Engineer: An arginine sits among the leucines on a helix of the target, transcription factor Pcc1 from Nitrososphaerota. How does our 85-residue minibinder meet it?

Target: MEFRLTAVIHLDVDRAEILYHAILPEVRDIPSRRVSADLSVEDGKLILSISAADLVALRAALNSFLRFISSTLQTLEAVSRLG

Starting binder: QNLVVFIEMEFLEEDDKERIKVIVFALDPKKFKNPEDIDEYVKEKKKEVAKEVKKVPDGEGAEEIAKELFRIIEAIVEFFAEFLR

Computed backbone of the complex, before any changes:
Amino acid sequence: MEFRLTAVIHLDVDRAEILYHAILPEVRDIPSRRVSADLSVEDGKLILSISAADLVALRAALNSFLRFISSTLQTLEAVSRLG
Amino acid sequence: QNLVVFIEMEFLEEDDKERIKVIVFALDPKKFKNPEDIDEYVKEKKKEVAKEVKKVPDGEGAEEIAKELFRIIEAIVEFFAEFLR
């Protein structure tokens, strides 16, 4: 049985444009045919779409991108507080 | 700051595609003042997933699908918890 999975994440954050540019290379450099992703920003919302051929691949990709987003947001907040 | 996640499954059949929206999360930091509030939200979402997975055709591994979706829910919640710090 074959199926296609799509997870769409809408994140409403300050500095969404900066976050978009920080994450875009990771989204564009996925080396797997089992996973594809798209990233966009609209009206202060970051929109990440992940498509995968199975749930294990989807979970792995989701974890990877969410961890990267979290790390990037923490860095941006830390820099903002120093300024 | 607001986080919305939805997950949709698309089954590839010989002549039609069917879509099942399995998970919809709308997480607002203002609604979760206690860790217990998040736990209740997660429990409710797991129940919703179990119901939606029943729409998966017989013999397509609905139980395995539910287990992986529960792990995805936990990953989203872990991310959200860090986001709240």
């Amino acid at each position: 049985m074959e199926f296609r999975l799509t997870a769409v994440i809408h994140l409403d954050v300050d500095r969404a444009e900066i976050l978009y540019h920080a994450i875009l290379p990771e989204v564009r450099d996925i080396p797997s045919r089992r996973v594809s992703a798209d990233l966009s920003v609209e009206d202060g919302k970051l929109i990440l779409s992940i498509s995968a051929a199975d749930l294990v691949a989807l979970r792995a990709a989701l974890n990877s991108f969410l961890r990267f987003i979290s790390s990037t947001l923490q860095t941006l907040e830390a820099v903002s507080r120093l300024g | 700051q607001n986080l919305v996640v939805f997950i949709e499954m698309e089954f590839l059949e010989e002549d039609d595609k069917e879509r099942i929206k399995v998970i919809v999360f709308a997480l607002d930091p203002k609604k979760f003042k206690n860790p217990e509030d998040i736990d209740e939200y997660v429990k409710e979402k797991k129940k919703e997933v179990a119901k939606e997975v029943k729409k998966v055709p017989d013999g397509e591994g609905a139980e395995e699908i539910a287990k992986e979706l529960f792990r995805i829910i936990e990953a989203i919640v872990e991310f959200f918890a860090e986001f709240l710090r």

Analyst: The binder's second helix lies against that residue, Arg59, while its first strand pairs with the target's strand from Glu2 to Asp12. All structures and outcomes here are computed, not measured.

Engineer: What do binder swaps Asn2→Lys and Val4→Ile do?

Analyst: The original residues make backbone hydrogen bonds with target Asp12 and His10. Computed binding holds steady. Both bonds persist, probably because they need no particular side chain.

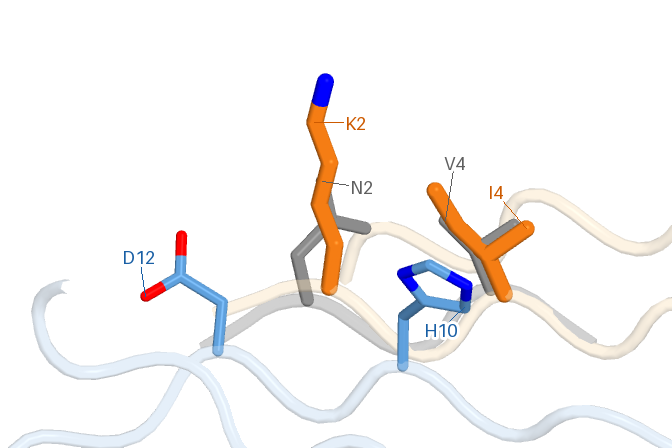
Asn2→Lys and Val4→Ile beside target His10 and Asp12, with old side chains gray, new ones orange and target residues blue. Dashes in these pictures mark polar contacts in a single prediction; the discussion ignores those that don't recur across predictions.

Engineer: And Asn2→Phe with Glu8→Ile?

Analyst: Asn2 pairs with target Asp12, Glu8 with Thr6. Again, computed binding barely moves. The pairing survives, and the ring rests on Asp12, a poor partner for a hydrophobic group.

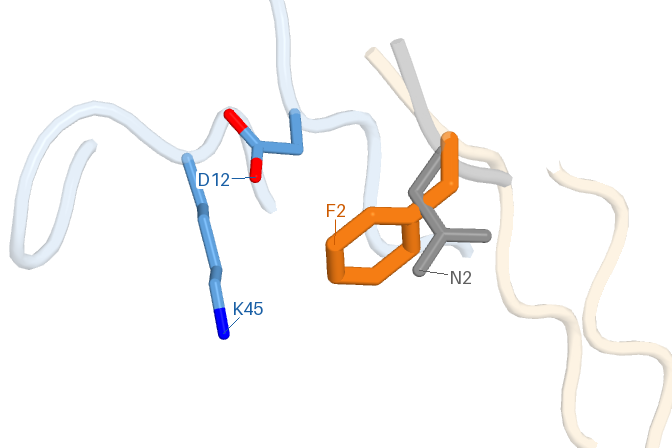
Asn2→Phe with target Asp12 and Lys45.

Engineer: What about Glu10→Gln and Arg71→Glu?

Analyst: Glu10 pairs with and packs against target Arg4, while Arg71 presses on Arg59. Computed binding goes up, making this the parent sequence. Gln10 keeps just the backbone bond, Glu71 only grazes Arg59, and Asn2 lets go of Asp12. Relief of repulsion between the arginines plausibly helps, though neither swap is isolated.

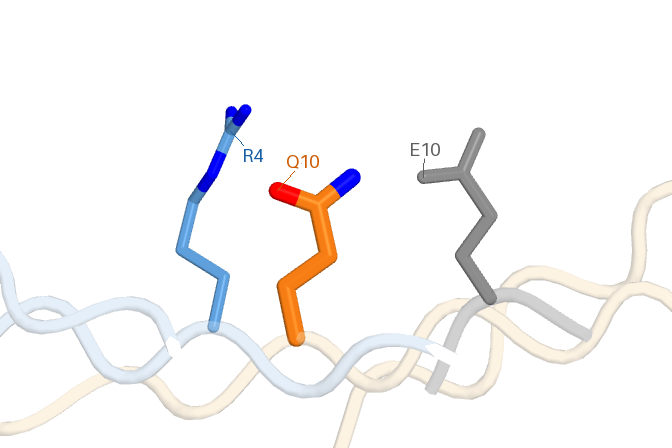
Glu10→Gln at target Arg4, with the old binder overlaid on the new pose.

Engineer: Next, Gln10→Trp and Phe83→Tyr?

Analyst: Gln10 bonds to target Arg4, and Phe83 touches Leu73. Computed binding is essentially unchanged. Trp10 covers target Glu2 and Arg4, moving its backbone bond to Glu2, and Tyr83 also reaches Leu11. The extra contact brings no evident gain.

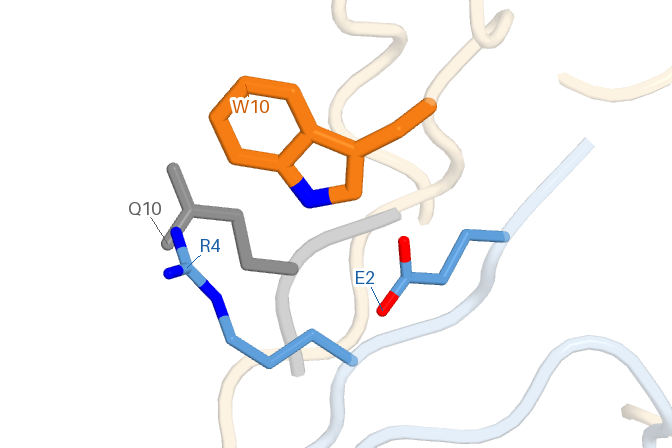
Gln10→Trp near target Glu2 and Arg4, with the old binder overlaid.

Engineer: How about Phe6→Leu with Glu68→Phe?

Analyst: Phe6 pairs with and lies on target Val8. Glu68 touches target Leu55 and Val56 and forms a salt bridge with Arg59. Computed binding goes down sharply. The pose shifts, Leu6 pairs with His10 instead, and Phe68 packs on Leu55, Leu58 and Arg59. The slipped strand and missing bridge may both contribute.

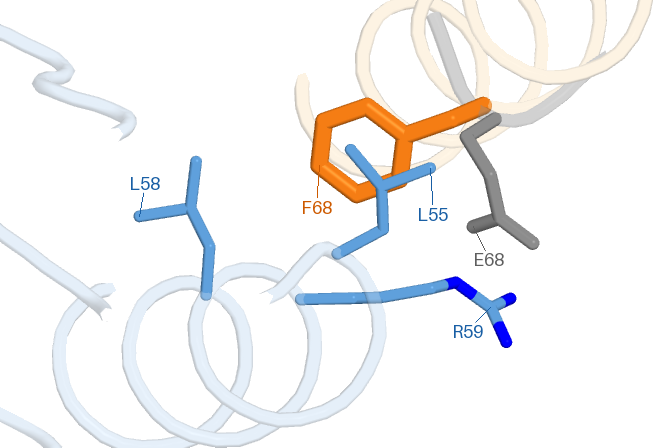
Glu68→Phe among target Leu55, Leu58 and Arg59, with the old binder overlaid.

Engineer: Suppose Glu8→Asn and Glu68→Asp?

Analyst: Glu8 pairs with target Thr6, and Glu68 bridges to Arg59. Down goes computed binding. Both interactions survive, but Asp68 misses target Val56, suggesting that reach matters alongside charge.

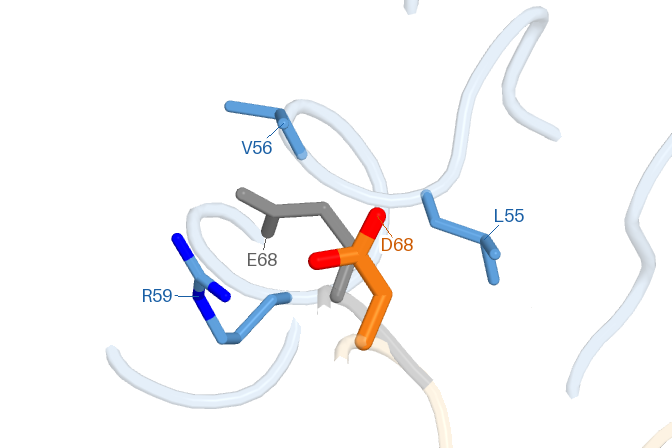
Glu68→Asp beside target Leu55, Val56 and Arg59.

Engineer: What happens with Leu12→Ile and Ile72→Leu?

Analyst: Leu12 pairs with target Glu2, and Ile72 leans on Arg59. The swaps send computed binding down. Ile12 adds packing on Glu2 and Leu72 reaches Leu62, so their own contacts don't explain the decline.

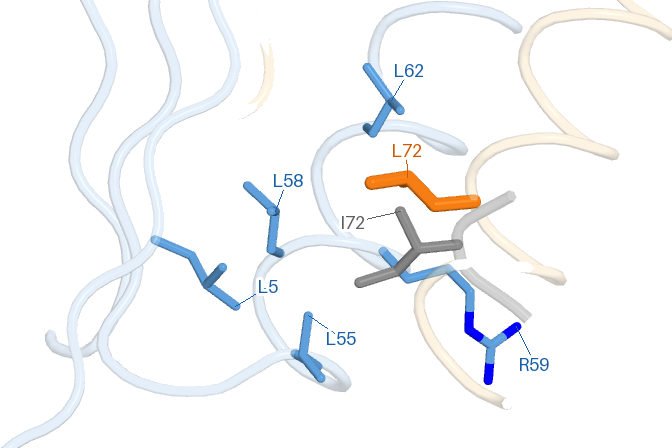
Ile72→Leu with target Leu5, Leu55, Leu58, Arg59 and Leu62.

Engineer: And the binder's Val56→Leu with Ile65→Leu?

Analyst: That loop valine brushes target Met1, while Ile65 contacts Met1, Phe3 and Leu55. Computed binding goes down. Neither leucine holds Met1, perhaps because their branching fits this corner less well.

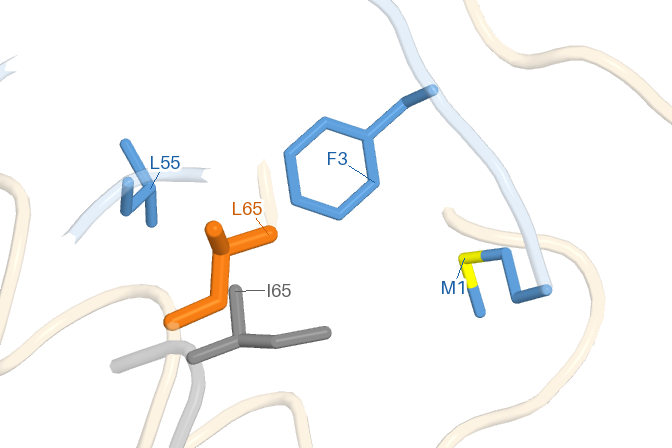
Ile65→Leu near target Met1, Phe3 and Leu55.

Engineer: What if Phe6→Leu comes with Glu68→Tyr?

Analyst: Those residues hold target Val8 and Arg59, respectively. Computed binding goes down steeply. In a shifted pose, Leu6 lies on His10 without its backbone bond. Tyr68 touches target Leu55, Val56 and Arg59, but packing probably cannot replace the charge pairing.

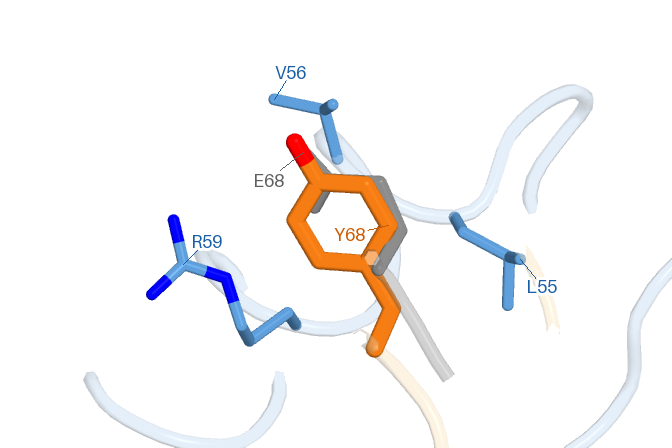
Glu68→Tyr against target Leu55, Val56 and Arg59.

Engineer: Then Gln1→Asp and Glu8→Leu?

Analyst: Gln1 skims target Arg15, and Glu8 pairs with Thr6. This round takes computed binding down. Asp1 sits near target Asp14, and Leu8 bonds to Ala7 and packs on Val8 as the pose moves. Repulsion and altered strand pairing are both plausible causes.

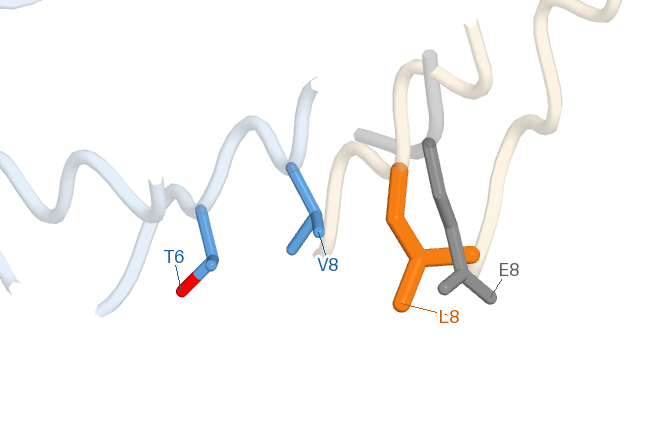
Glu8→Leu beside target Thr6 and Val8.

Engineer: How do Val4→Leu and Phe6→Trp fare?

Analyst: The old pair bond to target His10 and Val8. Computed binding goes down here. Both bonds remain and Trp6 still covers Val8, leaving the cause unclear.

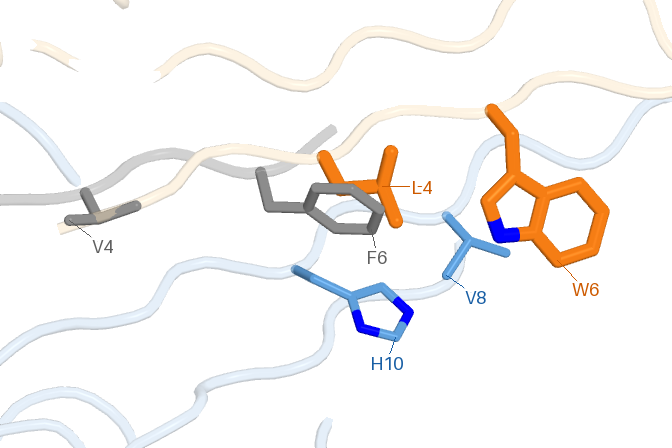
Val4→Leu and Phe6→Trp over target Val8 and His10, with the old binder overlaid.

Engineer: Take Gln10→Asn with Glu68→Asp.

Analyst: Gln10 pairs with target Arg4, and Glu68 reaches Arg59. With both shortened, computed binding goes down. Asn10 bonds to Thr6 instead, and Asp68 keeps only Leu55, suggesting that aspartate makes the bridge less reliably.

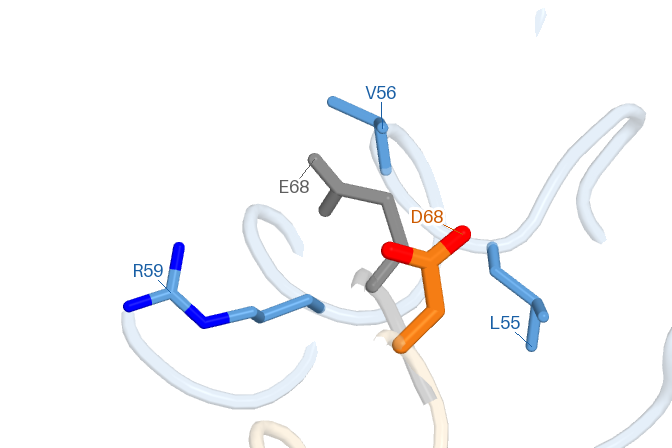
Glu68→Asp near target Leu55, Val56 and Arg59.

Engineer: What about Met9→Phe and Ile65→Leu?

Analyst: Met9 rests on target Leu5, and Ile65 on Met1, Phe3 and Leu55. Computed binding goes down by a wide margin. The binder shifts, Phe9 meets Leu58, and Leu65 retains only Leu55. A rigid ring may not fit where flexible methionine does.

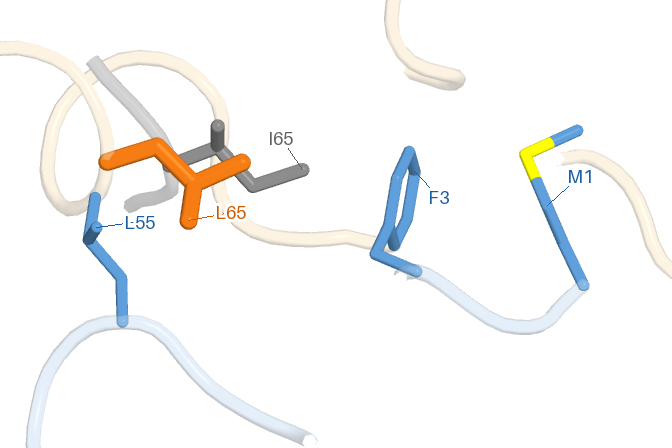
Ile65→Leu with target Met1, Phe3 and Leu55.

Engineer: And Gly61→Ile with Glu68→Lys?

Analyst: Gly61, in a loop, has no lasting target contact, while Glu68 bridges to Arg59. Computed binding goes far down. Ile61 reaches target Met1 and Phe3, but Lys68 touches only Leu55. Reversing the charge likely hurts, and losing glycine may strain the loop.

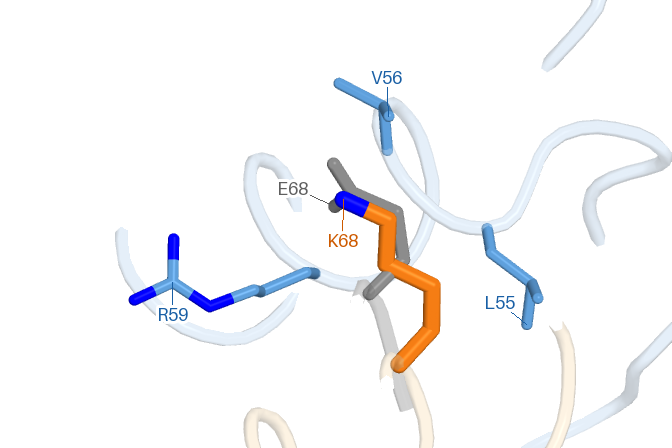
Glu68→Lys near target Leu55, Val56 and Arg59.

Engineer: What do Asn2→Leu and Glu8→Ile give?

Analyst: Asn2 has no stable contact in the parent sequence, and Glu8 pairs with target Thr6. Computed binding goes up substantially, and this becomes the parent sequence. Leu2 restores the Asp12 backbone bond, Ile8 adds packing on Thr6, and binder Val5 regains target Ile9. Isoleucine's preference for strands may steady the pairing. Yet it brought no gain alongside Phe2 in the starting binder, so context seems to matter.

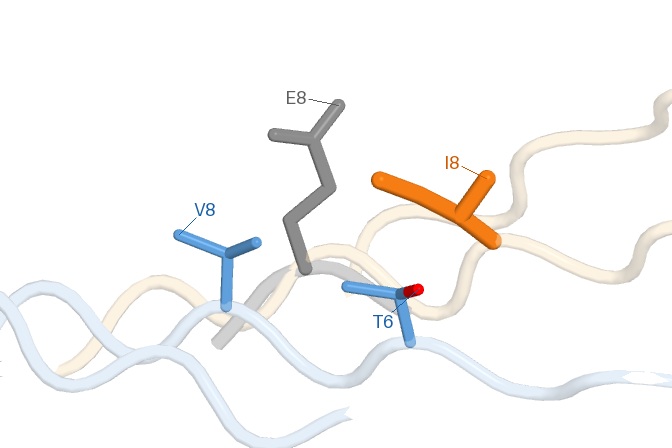
Glu8→Ile beside target Thr6 and Val8, with the old binder overlaid.

Engineer: How about Phe6→Glu with Gly61→Ile?

Analyst: Phe6 now covers target Val8 and His10, while Gly61 remains out of contact. Computed binding goes down markedly. Glu6 keeps only its backbone bond, and Ile61 touches target Met1. Losing the ring's cover is a likely cost, though the loop swap may share responsibility.

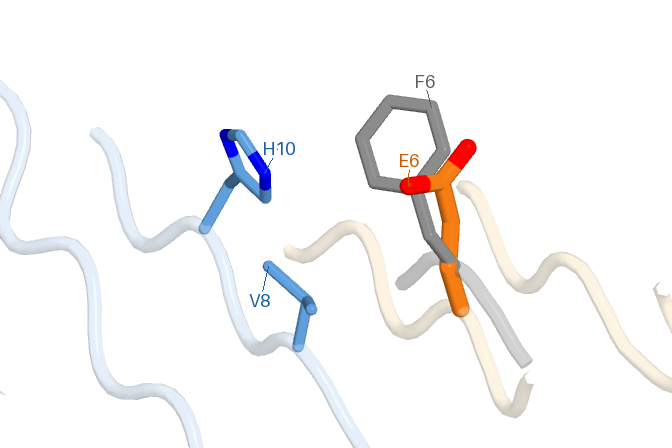
Phe6→Glu at target Val8 and His10.

Engineer: Which design comes out best overall?

Analyst: The one carrying Glu10→Gln, Arg71→Glu, Asn2→Leu and Glu8→Ile. Its modelled interface is confident, and computed binding is far above the start.

Final binder: QLLVVFIIMQFLEEDDKERIKVIVFALDPKKFKNPEDIDEYVKEKKKEVAKEVKKVPDGEGAEEIAKELFEIIEAIVEFFAEFLR

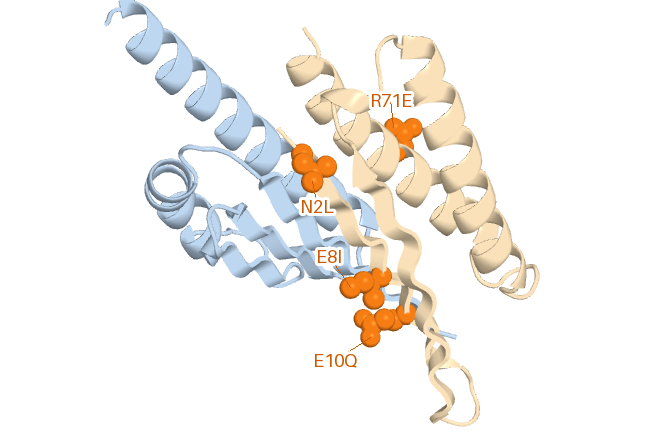
The final complex, with the target pale blue, the binder pale orange and side chains that differ from the start as orange spheres.

Engineer: So what does this target want?

Analyst: The predictions favor a binder strand paired along target Glu2 to Asp12, with Leu2 at one end, Phe6 over Val8 and His10, and Ile8 on Thr6. Binder Met9, Phe11 and Ile65 supply hydrophobic cover around target Phe3.

Near target Arg59, they favor long, acidic Glu68 and no competing positive charge at binder position 71. Further along, hydrophobic Ile72, Ile76, Phe79 and Phe83 cover the target helix from Leu58 to Leu73, while Glu82 hydrogen-bonds to Ser70.

Although swaps always come in pairs, the predictions argue against replacing binder Phe6 or Glu68, putting leucine at 65 or isoleucine at 61, and shifting the strand pairing.